The target is ribonuclease VapC from Brevundimonas.

Target sequence: MKAIIDSSVVIKWFVKEDGADESLDLRFQPLAAPDLLLVECANVFWKKVRRQEYQADDAVLALGAIERANISLSPAYGLASRAFDIGRALDHAVYDCFYLALAERLSLPLITADAKLMSKATLERTSVRVLNLSNWKTVLDAD

Starting antibody Fv, numbered sequentially along each chain: VH: QVQLVQSGPEVKKPGTSMKISCKASGFTSPNYYIQWVRQARGQRLEWIGWIDFGNGQTNYAQKFQERVTITRDMSTSTAYMELSSLRSEDTAVYYCAASELLLWDFPYWGQGTLVTVSS VL: DIQMTQSPSSLSASVGDRVTITCRASQSIFYFLNWYQQKPGRAPKLLIYAADDLQSGVPSRFSGSGSGTDFTLTISSLQPEDFATYYCQQFYEITFTFGQGTKLEIK

Predicted starting complex, target first:
Amino acid sequence: MKAIIDSSVVIKWFVKEDGADESLDLRFQPLAAPDLLLVECANVFWKKVRRQEYQADDAVLALGAIERANISLSPAYGLASRAFDIGRALDHAVYDCFYLALAERLSLPLITADAKLMSKATLERTSVRVLNLSNWKTVLDAD
Amino acid sequence: QVQLVQSGPEVKKPGTSMKISCKASGFTSPNYYIQWVRQARGQRLEWIGWIDFGNGQTNYAQKFQERVTITRDMSTSTAYMELSSLRSEDTAVYYCAASELLLWDFPYWGQGTLVTVSS
Amino acid sequence: DIQMTQSPSSLSASVGDRVTITCRASQSIFYFLNWYQQKPGRAPKLLIYAADDLQSGVPSRFSGSGSGTDFTLTISSLQPEDFATYYCQQFYEITFTFGQGTKLEIK
């Protein structure tokens, strides 16, 4: 298992936006996430379709592809208390902290494109190694 | 400037093996991929496989899985592709191609190596 | 494997023409498509990556569009150096595949 990823990374596999190129090689790695990932991705695509930024048929295909991707999904069950504690410590939205809680539990790094999460994790010196999407391979290969 | 220089043409008999080289220069780190593609006369391009030059991990097309081996020598910045049990239909120009950090495109190409398999 | 079918297999055009070449995937590949140009005796050259991103050093008369299963390479004003064979290539699956090619000839 290479790393935990969040929705900010996975969405780039189906929607071209800043940082998409750096995310594509991750598709070929063994990854993990809480099953909350599916909920977040579904909401992101629902919003994009409502805003006329993405076609509904494409969103359905993308969500199916996420379910079939090489991502080991863990139940969010049993993570809530720890995610809440992390969210208080970082002053950050608890739903993102489920990814940190899982990364902590599995002793894996978290790769994210969320600059706010990255900044807060760096400043607070968390127990989880949080990697920027832009340089994940270089950093992990140096280990 | 990135350059890929391949070994020269080869003539081989059926049932033998061939091994061609691809020397890379101009990369700023060992974090790149080398991919191998072949093209028989008048035919489409055919992907063979890739190697992660930094860690040596490989992946092969199913058609070649039992006959191909891709390796690299980090000290010479050279990748190798060996194809065994050659047949006449393996006659083709073999290309190496490379990408920095991005597995999925081929911006840099070698000059090609003609391998002829004939009795 | 994902099959890539190009249309047309060949075409003739004059310098200055607008040319379109299409590529169809057997299943959705989202935006995971590259376009290459190959001249006789030469290695392929990357033109367009990720459906619509122009490779550095490629003239702006080349453009790519499409997503899902249907993709188009467009040359807005054909130049003498553009007569070549064009290939699409999917990279959605780790086992990459190429289209059969489209040969563009001078009329």

All structures and binding changes here are computed predictions, unconfirmed by measurement.

## Design 1

Heavy-chain L101S with light-chain Y92F and I94L is likely a setback against the starting template. Both light-chain replacements keep their target contacts, and Phe92 adds the target's Phe14. However, heavy-chain Leu103 loses the target's Asp25 and Phe28, which may outweigh that gain. The template stays.

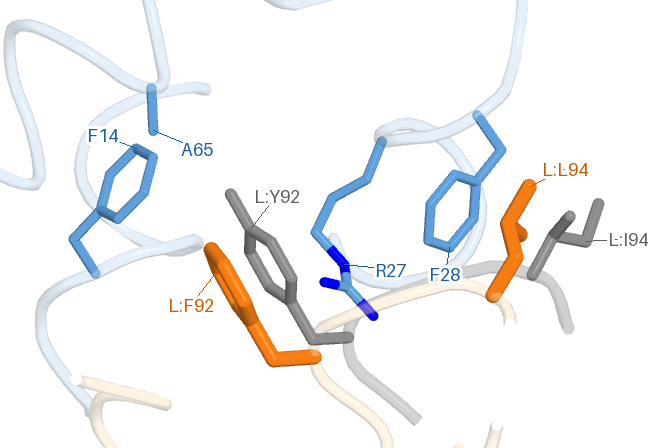
Light-chain Y92F and I94L near target Phe14, Arg27 and Phe28, with old side chains gray, new ones orange and target residues blue. Only one of the repeated predictions is pictured each time, with dashes for its possible hydrogen bonds; the discussion ignores those that don't recur across predictions.

## Design 2

Flag on heavy-chain D52E with light-chain F91P and E93P: possible large affinity loss. No reliable complex emerges. In the template, Phe91 touches the target's Leu24 and hydrogen-bonds through its backbone to Arg27. Two prolines may distort this CDR-L3 loop.

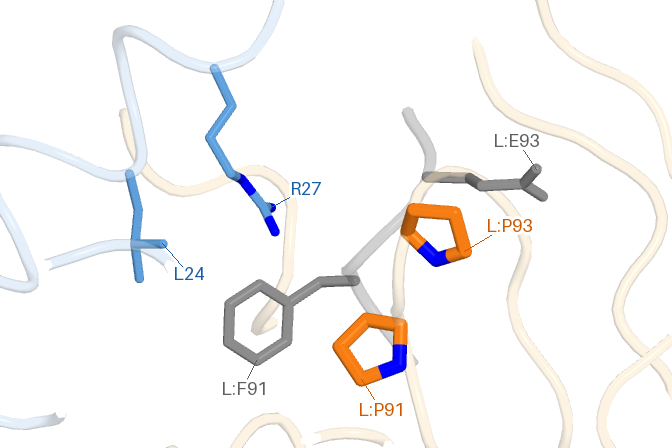
Light-chain F91P and E93P near target Leu24 and Arg27.

## Design 3

For light-chain F30K, Y31F and I94F, predicted binding worsens sharply, leaving placement uncertain. The template's Phe30 rests against the target's Phe14, Leu61 and Ala62, a greasy patch probably unsuited to lysine. Y31F also removes the hydroxyl that likely bonds to the target's Lys12 backbone.

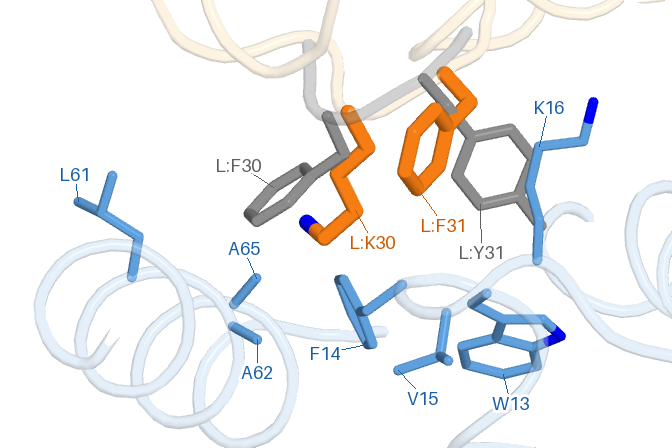
Light-chain Y31F and F30K, laid onto the template's pose, near target Phe14, Lys16 and Leu61.

## Design 4

With heavy-chain Y33V and L103D plus light-chain A50G, the binder is predicted to bind far less avidly. The complex is unresolved. Aspartate replaces a leucine beside the target's Asp25 and Phe28, plausibly trading hydrophobic contact for repulsion.

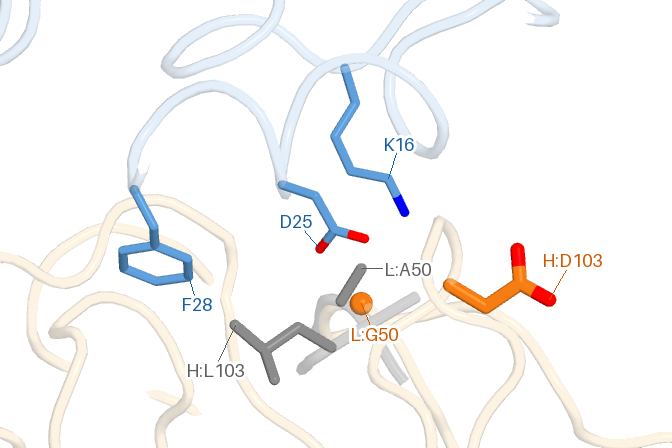
Heavy-chain L103D and light-chain A50G, laid onto the template's pose, near target Lys16, Asp25 and Phe28.

## Design 5

The light-chain Y31K, F32S, Y92F and E93R variant is set against the template, and its predicted binding is far inferior. It finds no dependable orientation. Two CDR-L1 rings that covered the target's Trp13 and Leu24 disappear together, a plausible cause.

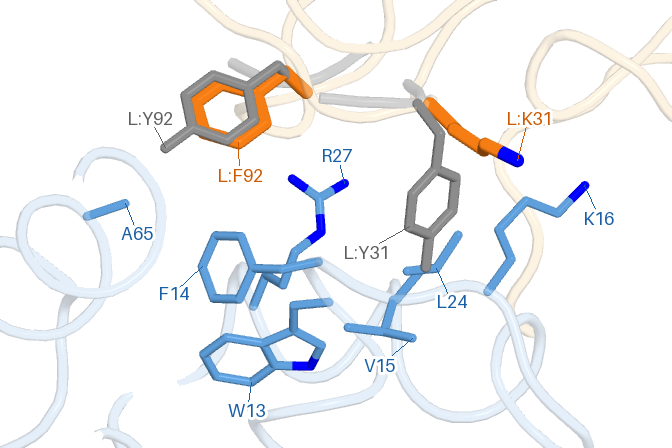
Light-chain Y31K and Y92F, laid onto the template's pose, near target Trp13, Leu24 and Arg27.

## Design 6

Heavy-chain Y33R with light-chain F32Y and Y49R is likely a large improvement. Tyr32 preserves the ring's contacts while adding hydrogen bonds to the target's Trp13 backbone and Arg27. Framework Arg49 turns a glancing contact with the target's Asp21 into a salt bridge. Arg33 pairs with the target's Asp25, despite lying near positive Lys137. Matching these polar groups probably helps, though no mutation is isolated. This becomes the template.

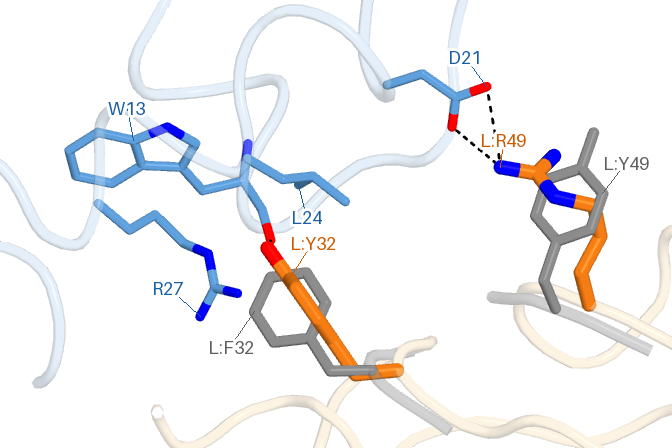
Light-chain F32Y and Y49R near target Trp13, Asp21 and Arg27.

## Design 7

Flag on heavy-chain L103K with light-chain Y32D and E93W: possible steep affinity loss. Asp32 forms a salt bridge with the target's Arg27 but abandons Trp13 and Leu24, while Lys103 only grazes Asp21. Trp93 reaches the target's Trp13 and Arg27, apparently without compensating.

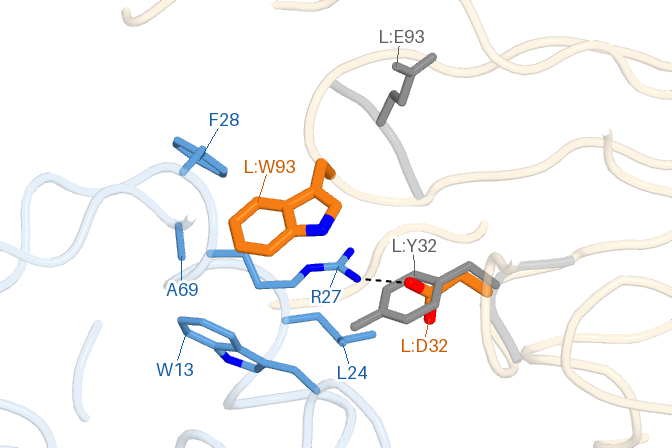
Light-chain Y32D and E93W near target Trp13, Leu24 and Arg27.

## Design 8

For heavy-chain R33Y with light-chain Y31K, Y32F and D53Q, computed binding deteriorates greatly. No credible arrangement appears. The mutations remove Tyr31's ring, Tyr32's hydroxyl and the charges paired with the target's Asp25 and Lys16, so blame cannot be apportioned.

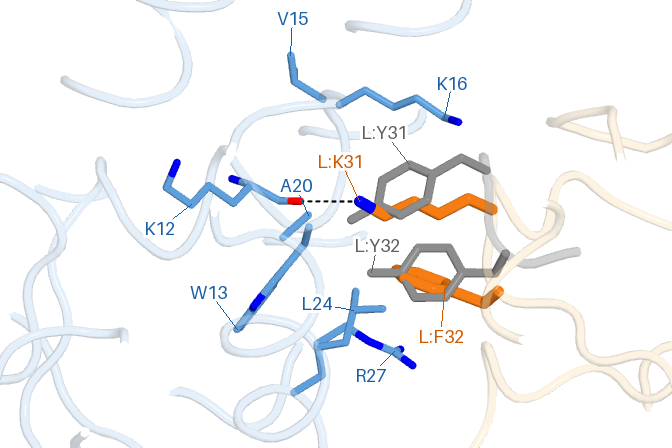
Light-chain Y31K and Y32F near target Lys12, Trp13 and Arg27.

## Design 9

With heavy-chain L101S, L102R and W104Y plus light-chain I94L, the binder is expected to bind more avidly. In CDR-H3, Arg102 exchanges contact with the target's Glu22 and Lys137 for a salt bridge to Asp21, and Ser101 only brushes the surface. Tyr104 and Leu94 maintain contact with the target's Leu24 and Phe28, respectively.

Heavy-chain Asn31 also gains a hydrogen bond to the target's Asp141. The new polar pairings may explain the gain, although heavy-chain Arg33 no longer holds a steady contact. This becomes the template.

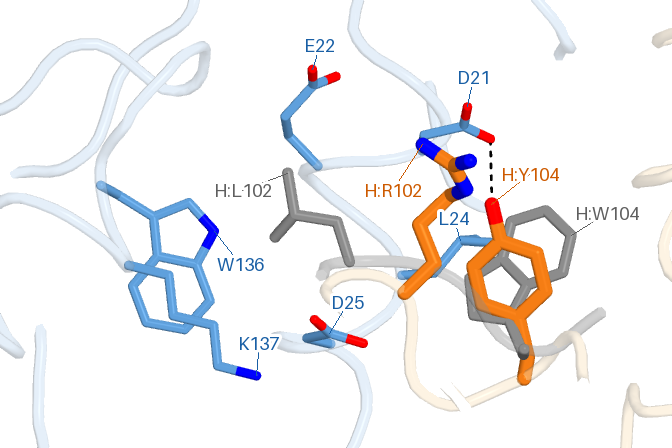
Heavy-chain L102R and W104Y near target Asp21, Glu22 and Leu24.

## Design 10

Heavy-chain R33Y, L103A and Y104W with light-chain Y32S give predicted binding indistinguishable from the template's. Ser32 gives up the target's Trp13 and Leu24 but still hydrogen-bonds to Arg27. Gains may offset this: Tyr33 meets the target's Lys137, Ala103 reaches Phe28, and Trp104 adds Asp21. The template stays.

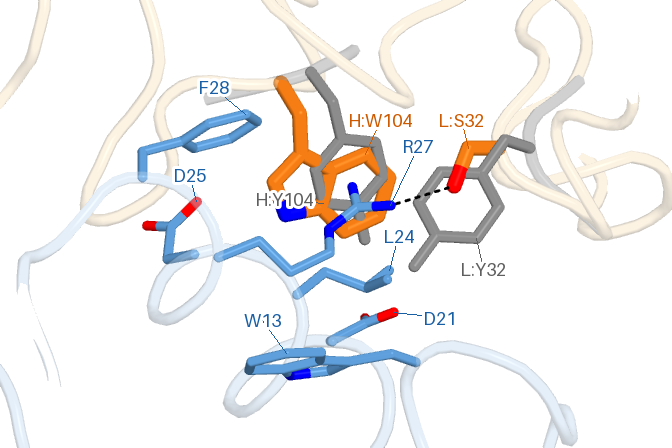
Heavy-chain Y104W and light-chain Y32S near target Trp13, Leu24 and Arg27.

## Design 11

Heavy-chain R102Q with light-chain Y32R and D52T is likely a setback. Gln102 and Thr52 replace salt bridges to the target's Asp21 and Lys16 with neutral contacts. Arg32 retains the target's Trp13 and Leu24 but loses Arg27. Poorer charge matching is a reasonable explanation.

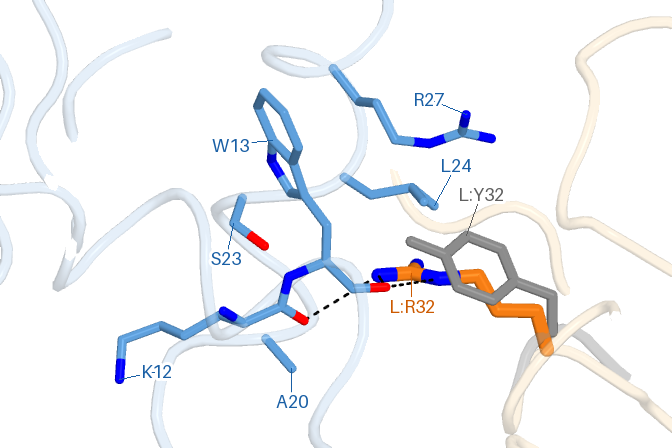
Light-chain Y32R near target Trp13, Leu24 and Arg27.

## Design 12

Flag on heavy-chain N31S and S101W with light-chain F30V: possible major affinity loss. Ser31 keeps the bond to the target's Asp141, and Trp101 remains peripheral. Val30 touches the target's Phe14 but not Leu61 or Ala62, suggesting it is too short to span the patch.

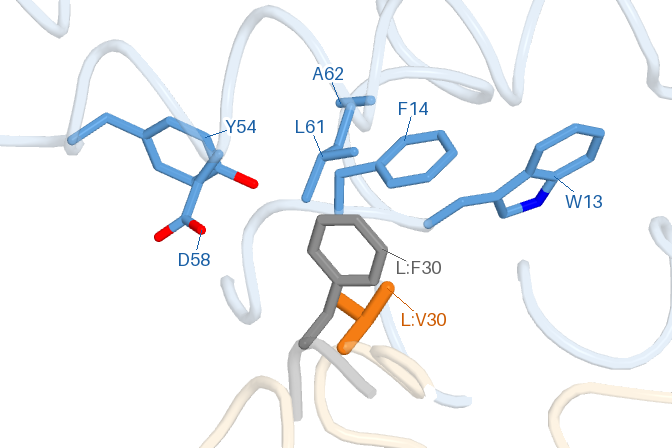
Light-chain F30V near target Phe14, Leu61 and Ala62.

## Design 13

For heavy-chain Y104W with light-chain F30Y, F91W and L94R, modelled binding worsens. Tyr30 trades packing on the target's Leu61 for hydrogen bonds to the Leu61 and Ala62 backbone. Both tryptophans contact the target's Leu24, and Arg94 keeps Phe28. Heavy-chain Asn31 loses its bond, but the contacts do not clearly explain the decline.

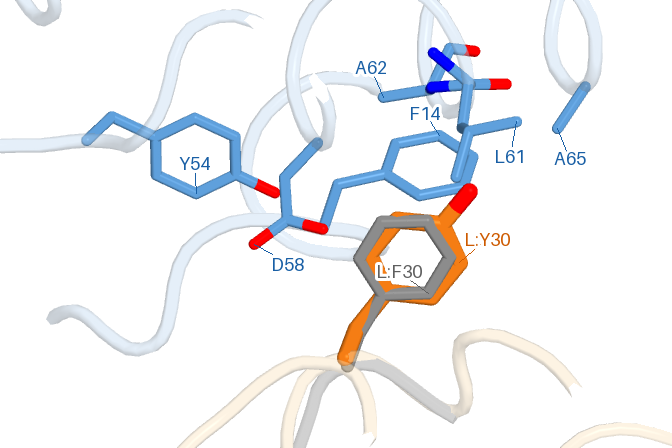
Light-chain F30Y near target Phe14, Leu61 and Ala62.

## Design 14

With light-chain A50Y, E93Y and L94D, the binder is expected to bind less avidly. Tyr50 gains the target's Ala20 and Asp21 but loses the backbone bond to Lys16, and Tyr93 makes no lasting contact. Asp94 leaves the target's Phe28, while light-chain Tyr32 releases Arg27. These losses probably dominate.

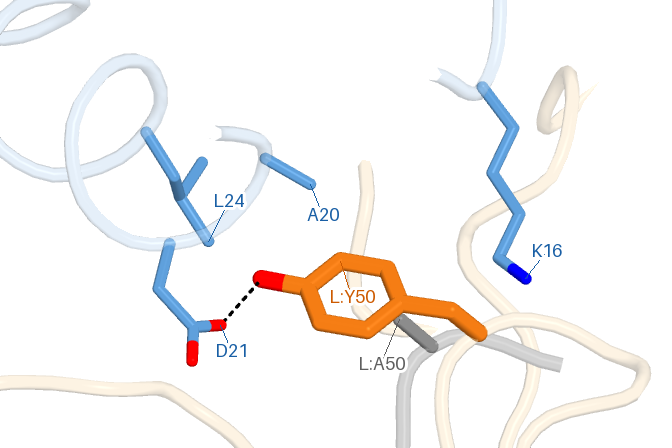
Light-chain A50Y near target Lys16, Ala20 and Asp21.

## Design 15

Heavy-chain Y104V with light-chain F30Y, Y31R and Y92F gives far inferior predicted binding. The binder shifts. Arg31 pairs with the target's Asp21, surrendering tyrosine's contacts from Lys12 through Lys16, and light-chain Arg49 loses its bridge. Tyr30 leaves the target's Leu61 to Phe92, and Val104 moves from Leu24 to Phe28. Tyr31 may have been anchoring the orientation.

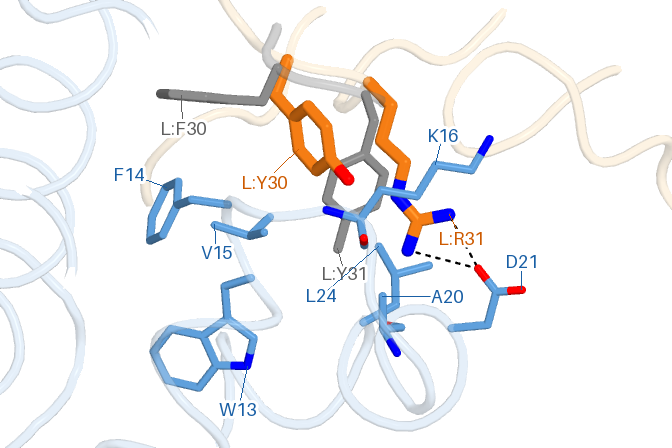
Light-chain Y31R and F30Y near target Trp13, Lys16 and Asp21.

## Design 16

Heavy-chain N31G and Y104F with light-chain F30I is likely a large setback. Like valine, Ile30 reaches only the target's Phe14, suggesting that hydrophobicity alone is insufficient. Gly31 loses the bond to the target's Asp141, and Phe104 swaps Leu24 for Phe28.

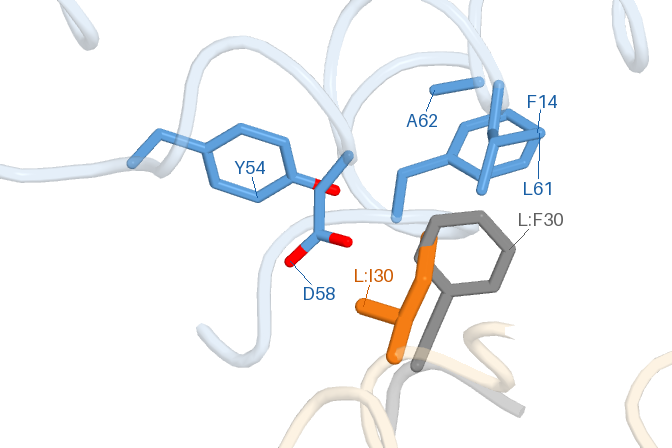
Light-chain F30I near target Phe14, Leu61 and Ala62.

## Design 17

Flag on heavy-chain Y104W with light-chain Y31M, Y32S and L94I: possible severe affinity loss. The binder cannot be placed reliably. Y104W and Y32S were tolerated in design 10, and Ile94 served in earlier templates. Suspicion therefore falls on Met31, which lacks tyrosine's ring and hydroxyl.

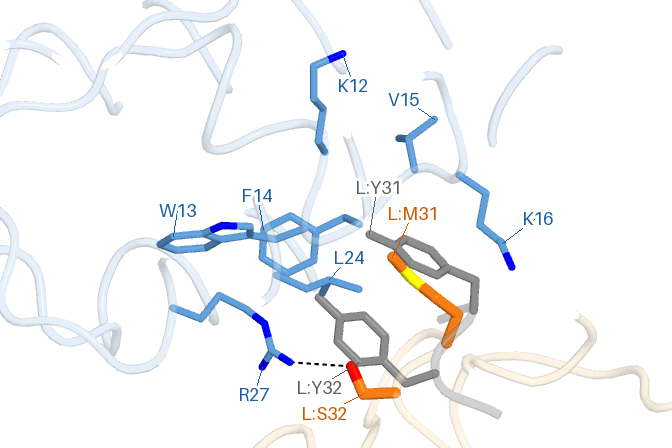
Light-chain Y31M and Y32S near target Lys12, Trp13 and Arg27.

## What the predictions favor

Design 9 is the best overall, with a confidently modelled interface and much stronger predicted binding than the start. It carries heavy-chain Y33R, L101S, L102R and W104Y, and light-chain F32Y, Y49R and I94L.

Final sequence: VH: QVQLVQSGPEVKKPGTSMKISCKASGFTSPNYRIQWVRQARGQRLEWIGWIDFGNGQTNYAQKFQERVTITRDMSTSTAYMELSSLRSEDTAVYYCAASESRLYDFPYWGQGTLVTVSS VL: DIQMTQSPSSLSASVGDRVTITCRASQSIFYYLNWYQQKPGRAPKLLIRAADDLQSGVPSRFSGSGSGTDFTLTISSLQPEDFATYYCQQFYELTFTFGQGTKLEIK

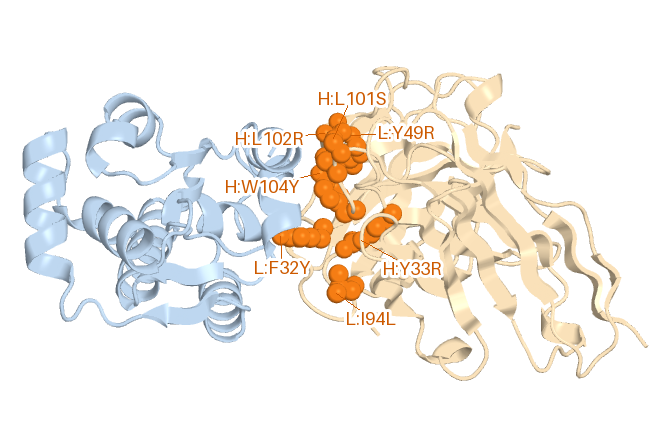
The final complex, with the target pale blue, the binder pale orange and mutated side chains as orange spheres.

The predictions favor an aromatic CDR-L1. Light-chain Phe30 spans the target's Phe14, Leu61 and Ala62, while Tyr31 lies along Lys12 through Lys16. Every design replacing either fares worse, though always alongside other mutations. Light-chain Tyr32 combines packing on the target's Trp13 and Leu24 with a hydrogen bond to Arg27. Serine, which keeps that bond, is tolerated in one combination.

Around this core, they favor complementary charges: light-chain Arg49 and heavy-chain Arg102 for the target's Asp21, and light-chain Asp52 and Asp53 for its Lys16. Tyrosine or tryptophan at heavy-chain 104 covers the target's Leu24, and leucine or isoleucine at light-chain 94 suits its Phe28.

Changes to avoid include shrinking light-chain Phe30, replacing light-chain Tyr31, putting prolines in CDR-L3, and adding charge at light-chain 32 or 94 or heavy-chain 103. New salt bridges appear most useful when the existing aromatic contacts survive.